# Fitting a nanobody to Cas2

A methionine sits in the middle of this binding site, on a helix that carries glutamates to either side of it and runs alongside a beta strand. The target is the CRISPR-associated endoribonuclease Cas2 from the TACK group.

Target sequence: MQYILVYDVSEDDVRNKLRRLLEDYGAKRIQYSAFTAELEEPQLMEIMQKAERLLRGVNGSLIAIPVCSKDESKRISIGRRMEETTVF

Starting nanobody: EVQLQASGGGLVQAGGSLRLSCAASGRTSRISAFAWFRQAPGKEREFVTAIKAFSGGTSYTDSVKGRFTISRDNAKNTVYLEMNSLKPEDTAVYYCATQTLGVGNDPSRPSLYSYWGQGTQVTVSS

Predicted complex (target, then binder):
């Protein structure tokens, strides 16, 4: 199933670790702190458990929004697209 | 979807005890936290306690620490609130709520919770 993964993390080191966690599961960036990924539910729950450990004791959160393929095709973008070469 | 059924409220004298239950049904595999909130007449809904589904870590608002205990029965998808040493100021409608597909360090904001029970009345008389 397709998911949008959005995080808000104040500490740079923790934010970078969370980004790497998402990338390790094959997530693709769509905004500065937003990713899309094709995941099975066990993989998603594994991400959420690992993220909870990373966020322990810091200000931050991660949410996952499930998107079916029909609704994903309706995504609207305004402005400049995020490129794969975007620097953090 | 998650449906929540809260129960166990009632009338009790100050110093007494009650146990609230919140049974979850539907897509419960995605639950990442359970929480209890309460709302007294004329007041805003306030955070009472939460339990994280993955770690079991708990949080309590200061006014209930040492008196209230949240626990979870994973096999039944049910959370409990043990309330001891009850005070008249604990009088409120108690709501259970669940967060799905989200993790974070601060469980206290109502906007984190996608699903809410109907509430159960707790009345503490002096």
């Amino acid at each position: 199933m397709q998911y949008i993964l959005v995080y808000d993390v104040s500490e740079d080191d923790v934010r970078n670790k969370l980004r790497r966690l998402l990338e390790d599961y094959g997530a693709k960036r769509i905004q500065y702190s937003a990713f899309t990924a094709e995941l099975e539910e066990p993989q998603l729950m594994e991400i959420m458990q690992k993220a909870e450990r990373l966020l322990r004791g810091v200000n931050g959160s991660l949410i996952a929004i499930p998107v079916c393929s029909k609704d994903e095709s309706k995504r609207i973008s305004i402005g400049r697209r995020m490129e794969e070469t975007t620097v953090f | 979807e998650v449906q929540l059924q809260a129960s166990g409220g009632g009338l009790v004298q100050a110093g007494g005890s009650l146990r609230l239950s919140c049974a979850a049904s539907g897509r419960t595999s995605r639950i990442s936290a359970f929480a209890w909130f309460r709302q007294a007449p004329g007041k805003e809904r306030e955070f009472v306690t939460a339990i994280k589904a993955f770690s079991g870590g708990t949080s309590y608002t200061d006014s209930v620490k040492g008196r209230f205990t949240i626990s979870r029965d994973n096999a039944k998808n049910t959370v409990y609130l043990e309330m001891n040493s009850l005070k008249p100021e604990d009088t409120a409608v108690y709501y259970c709520a669940t967060q799905t597909l989200g993790v974070g360090n601060d469980p206290s904001r109502p906007s984190l919770y996608s699903y809410w029970g109907q509430g159960t009345q707790v009345t503490v008389s002096s």

All structures and binding outcomes here are computed, not measured. Numbering is sequential along each chain.

That methionine is the target's M48. In the starting design, the binder's F54 (CDR2) and V103 (CDR3) rest against it, while L101 and V103 form backbone hydrogen bonds with the target strand at A64 and L62. Each variant is built from and compared with the best design so far, called the reference.

## Variant 1

Problem: R30→Q + F54→V + S55→D would impair recognition of the target. True?

Solution: True, predicted recognition suffers badly. In the reference, R30 forms a salt bridge with target E41, F54 covers the helix, and S55 hydrogen-bonds to target E52. The variant has no reliable pose, and the replacements cannot be judged separately.

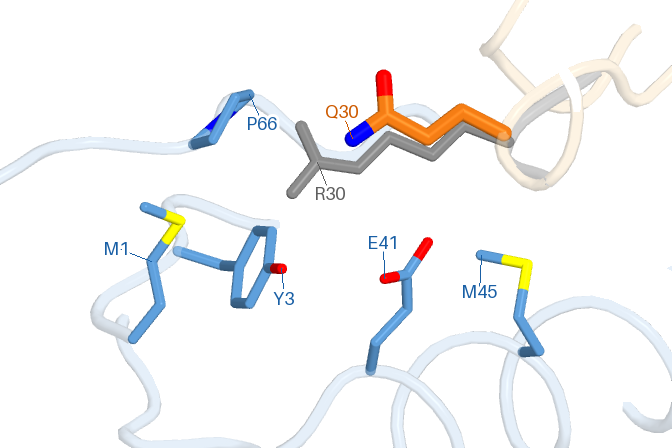
R30→Q on the reference pose, old side chain gray and new orange, with target residues including Y3 and E41 in blue. These views use one predicted model apiece and draw its polar contacts as dashes; the text follows the consensus of the predictions, so the two can differ.

## Variant 2

Problem: Is G57→S favourable or unfavourable for binding?

Solution: Neither, it is predicted to be neutral. This CDR2 position makes no lasting target contact with either residue, and the reference stays.

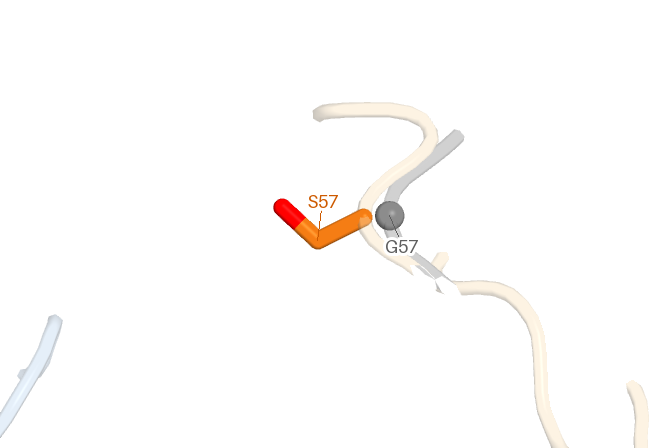
G57→S, with no target residue near enough to draw.

## Variant 3

Problem: Does S29→A + L101→Y + N105→E raise, lower or preserve binding?

Solution: It lowers predicted binding sharply. Alanine lacks the hydroxyl that bonds to target E41, tyrosine adds bulk by target A64 and P66, and glutamate adds charge at the site's edge. No convincing complex emerges, and any of these could be responsible.

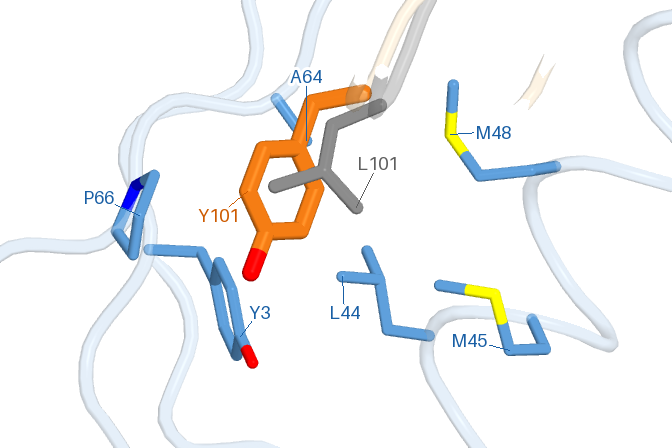
L101→Y among target L44, M45, A64 and P66.

## Variant 4

Problem: Should R30→S + K52→R + N105→S be avoided?

Solution: Yes, predicted binding drops. R52 leans on target E52 as the lysine does, and S105 gains hydrogen bonds to the backbone of target V58 and G60. The salt bridge from R30 to target E41 disappears, however, which may outweigh those gains.

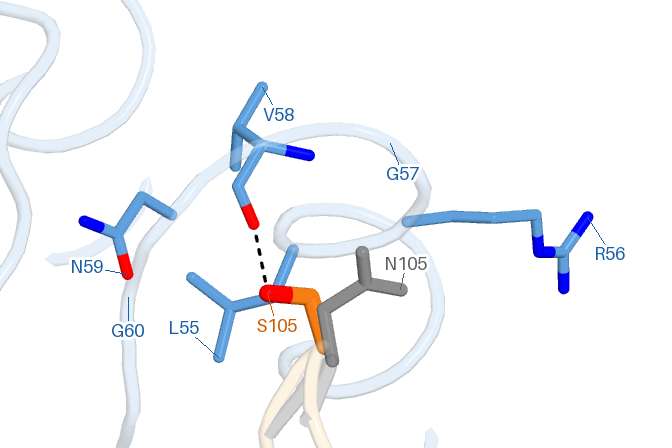
N105→S beside target residues L55 through G60.

## Variant 5

Problem: Is L101→E a downgrade from the reference?

Solution: Yes, a large predicted downgrade, with no dependable pose. Leucine nestles against target A64 and P66. Glutamate could in principle keep the backbone hydrogen bond, so the likelier trouble is burying a charge against nonpolar side chains.

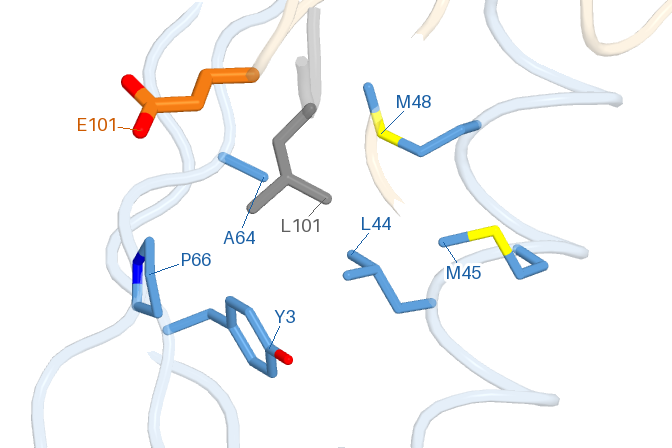
L101→E near target L44, A64 and P66.

## Variant 6

Problem: G104→Y would impair recognition. True?

Solution: True, modelled recognition weakens. Glycine only grazes the target, whereas tyrosine lies against target S61 and I63, and binder N105 gains a hydrogen bond to target V58's backbone. These added contacts do not explain the decline. Perhaps the loop needs glycine's backbone freedom.

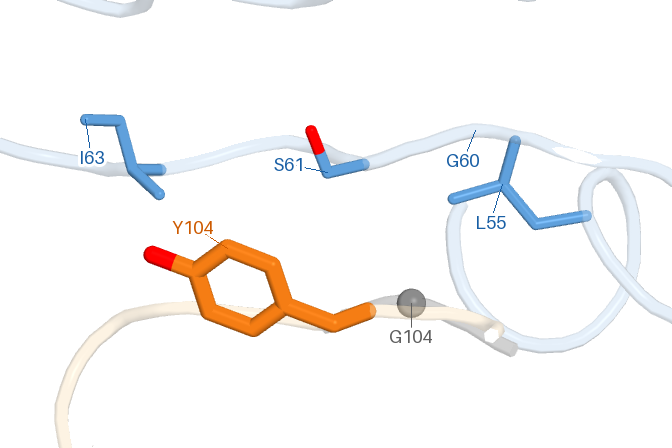
G104→Y with target L55, G60, S61 and I63.

## Variant 7

Problem: Is S29→R + S55→R + G104→L favourable or unfavourable?

Solution: Strongly unfavourable in the prediction. The serines hydrogen-bond to target E41 and E52, so arginines might seem natural substitutes, yet the variant finds no settled placement. Their length, the lost glycine or both could be the cause.

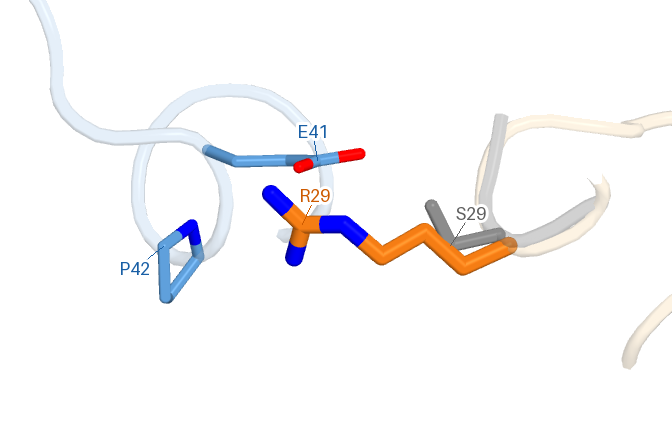
S29→R on the reference pose, near target E41 and P42.

## Variant 8

Problem: Does G102→D raise, lower or preserve binding?

Solution: It greatly lowers predicted binding and leaves the pose uncertain. Glycine brushes target M48, L62 and I63. These greasy neighbours probably offer aspartate nothing in return for the water it must shed.

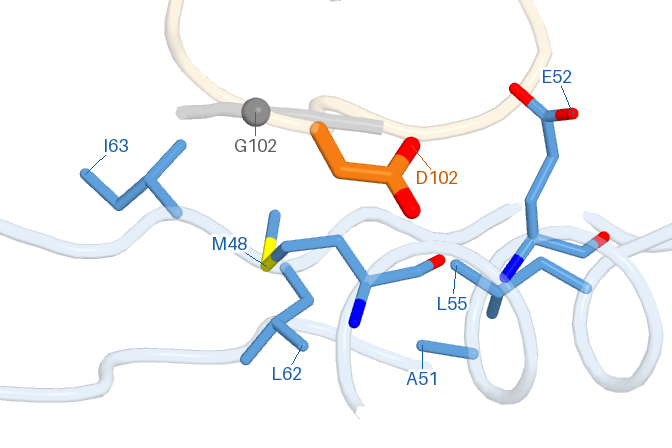
G102→D on the reference pose, beside target M48, L62 and I63.

## Variant 9

Problem: Should R30→S by itself be avoided?

Solution: Yes, computed binding falls. Arginine pairs with target E41, while the short, neutral serine keeps no regular contact. This loss could also account for the decline in variant 4.

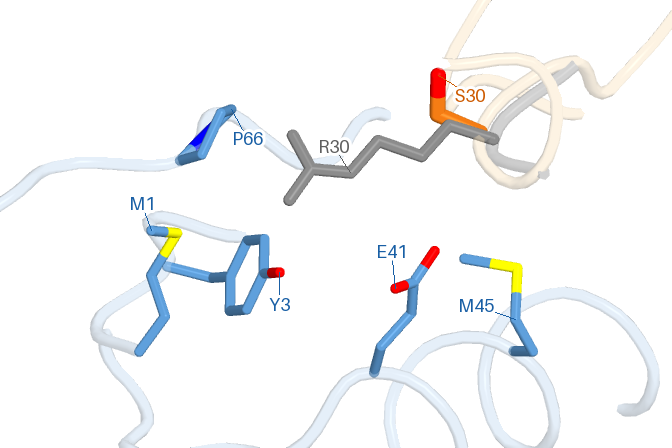
R30→S near target Y3, E41 and M45.

## Variant 10

Problem: Should T100→V + G102→L count as a downgrade?

Solution: No, it is a predicted upgrade and becomes the reference. L102 settles against target I63, which glycine only skims, while position 100 stays off the target. Binder R30 gains a hydrogen bond to target Y3 and packing against E41, though L101 leaves target P66. Leucine plausibly suits this nonpolar patch better than aspartate, but V100 may contribute too.

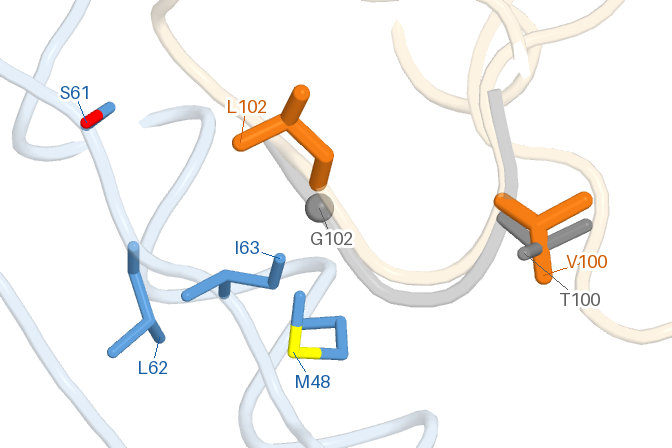
T100→V + G102→L with target M48, L62 and I63.

## Variant 11

Problem: On the new reference, G57→S would impair recognition. True?

Solution: Not true, predicted recognition holds steady. The serine again stays clear of the target, and binder R30 loses its packing against target E41 at no evident cost. The replacement is not kept.

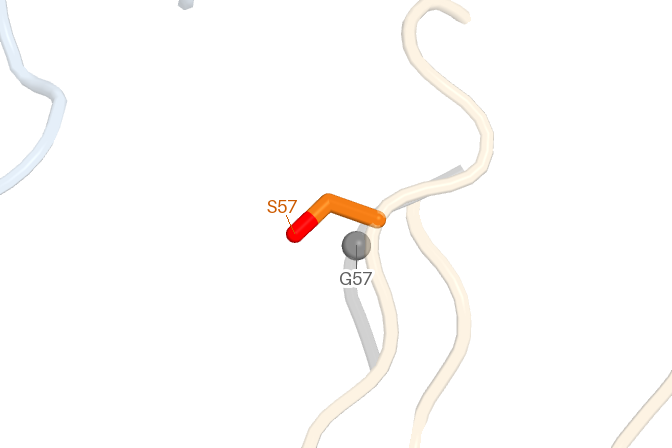
G57→S, with no target residue within drawing range.

## Variant 12

Problem: Is K52→R + N105→A + P107→L favourable or unfavourable?

Solution: Favourable, by prediction, and all three carry forward. R52 retains contact with target E52, A105 touches target S61 more lightly than asparagine does, and position 107 remains out of contact. Binder F54 even loses its hold on target M48, so the contacts leave this gain unexplained.

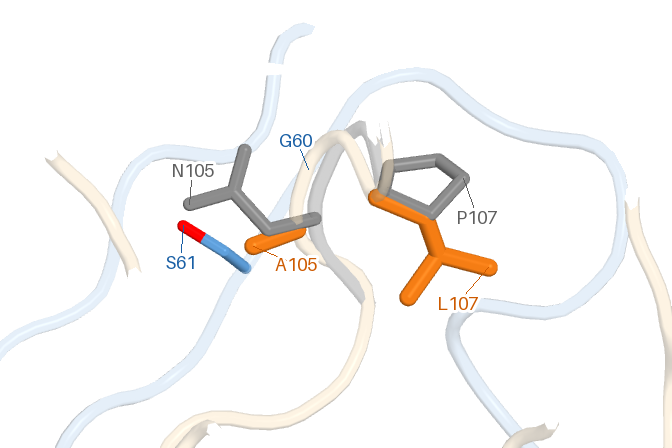
N105→A + P107→L with target G60 and S61.

## Variant 13

Problem: Does S32→T raise, lower or preserve binding?

Solution: It raises predicted binding and joins the reference. Serine grazes target E52, and threonine also brushes M45. Meanwhile binder F54 regains target M48 and L101 gains target M45, although R52 slips off target E52. The extra methyl group may work indirectly, seating its neighbours against the methionines.

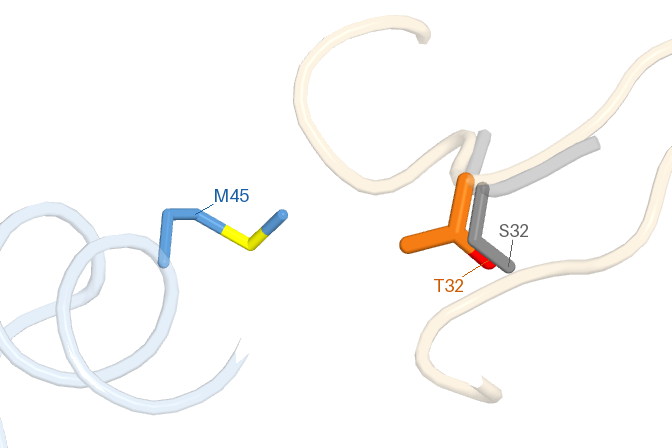
S32→T beside target M45.

## Variant 14

Problem: Should T32→V + L101→I be avoided?

Solution: Yes, expected binding plunges, with no trustworthy pose. Valine removes a hydroxyl near target M45 and E52. Isoleucine branches closer to the backbone than leucine, which fits against target L44, M45 and A64. Either seemingly mild replacement could be responsible.

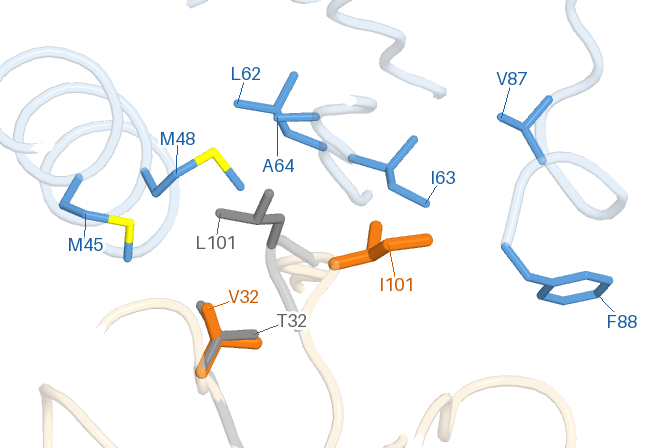
T32→V + L101→I on the reference pose, with target M45, M48 and A64.

## Variant 15

Problem: Is S29→R + L101→R + S111→K a step down from the reference?

Solution: Yes, a steep one in the prediction, and the pose is unresolved. Arginines replace the small hydrogen-bonding partner of target E41 and the leucine on the nonpolar patch, while S111 has no stable contact to lose. Charge at 101 is a suspect, given variant 5, but is not isolated here.

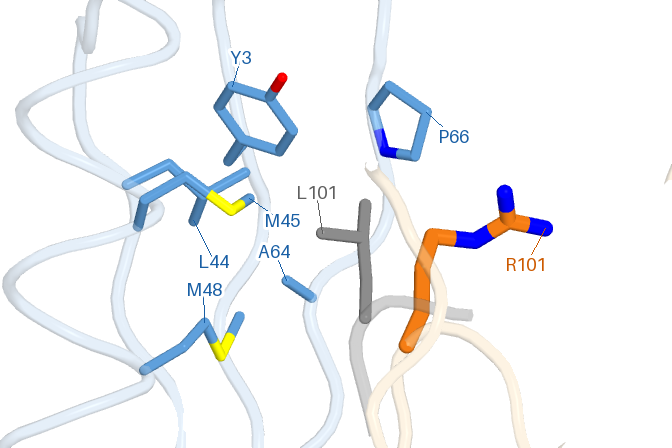
L101→R among target L44, M45 and A64.

## Variant 16

Problem: F54→M + G104→L would impair recognition. True?

Solution: True, predicted recognition is much poorer. M54 keeps target M45, M48 and Q49 but loses E52, which binder R52 and S55 now engage through a salt bridge and a hydrogen bond. L104 presses on target S61, while L101 loses target M45 and V103 loses target A51. The polar gains apparently cannot offset the disturbed packing, whichever replacement causes it.

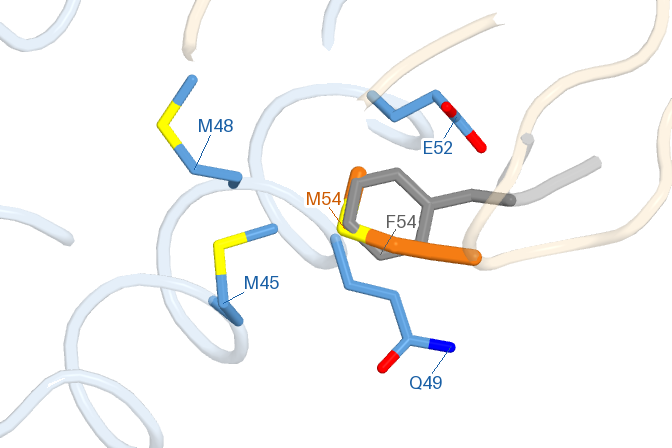
F54→M with target M45, M48, Q49 and E52.

## Variant 17

Problem: Is L112→Y favourable or unfavourable?

Solution: Neither, predicted binding is about the same. Neither side chain engages the target consistently from this part of CDR3, and the reference keeps its leucine.

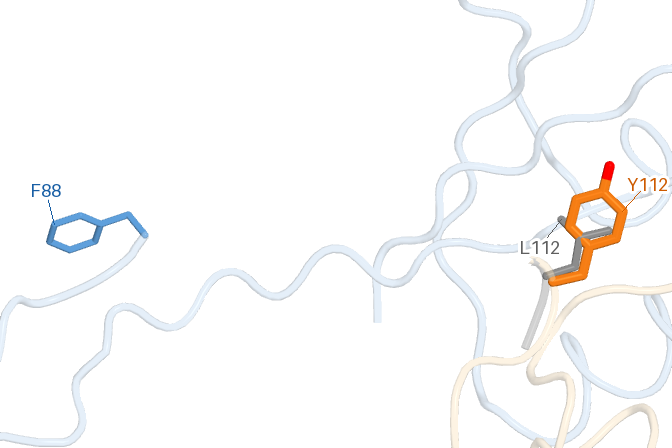
L112→Y with target F88.

## What this target wants

The best design is variant 13, predicted to bind far better than the start. It carries S32→T + K52→R + T100→V + G102→L + N105→A + P107→L.

Final nanobody: EVQLQASGGGLVQAGGSLRLSCAASGRTSRITAFAWFRQAPGKEREFVTAIRAFSGGTSYTDSVKGRFTISRDNAKNTVYLEMNSLKPEDTAVYYCATQVLLVGADLSRPSLYSYWGQGTQVTVSS

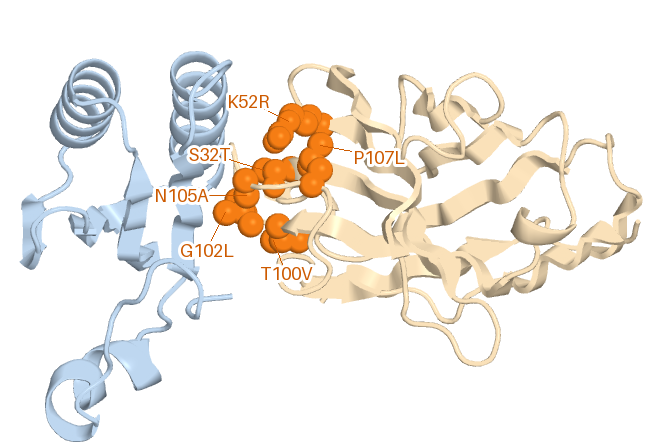
The final complex, with the target pale blue, the binder pale orange and side chains that differ from the start as orange spheres.

The predictions favour a nonpolar CDR3 segment that pairs with the target strand. Binder L101 and V103 hydrogen-bond through their backbones to target A64 and L62 while also leaning on the helix, and L102 covers target I63. From CDR2, aromatic F54 spans target M45, M48, Q49 and E52. Threonine at binder position 32 seems to support this packing, and is the only replacement shown to help on its own.

Target E41 favours polar partners from CDR1. In the final model, S29 supplies a hydrogen bond and R27 a salt bridge, the role R30 plays at the start.

The predictions argue against negative charge at binder positions 101 and 102, trading R30 for serine, and bulk in place of G104. Every variant that replaces S29, F54, S55 or L101 also fares much worse, though mostly in combination with other replacements, so the cautious choice is to keep the small hydroxyls, the aromatic ring and the leucine.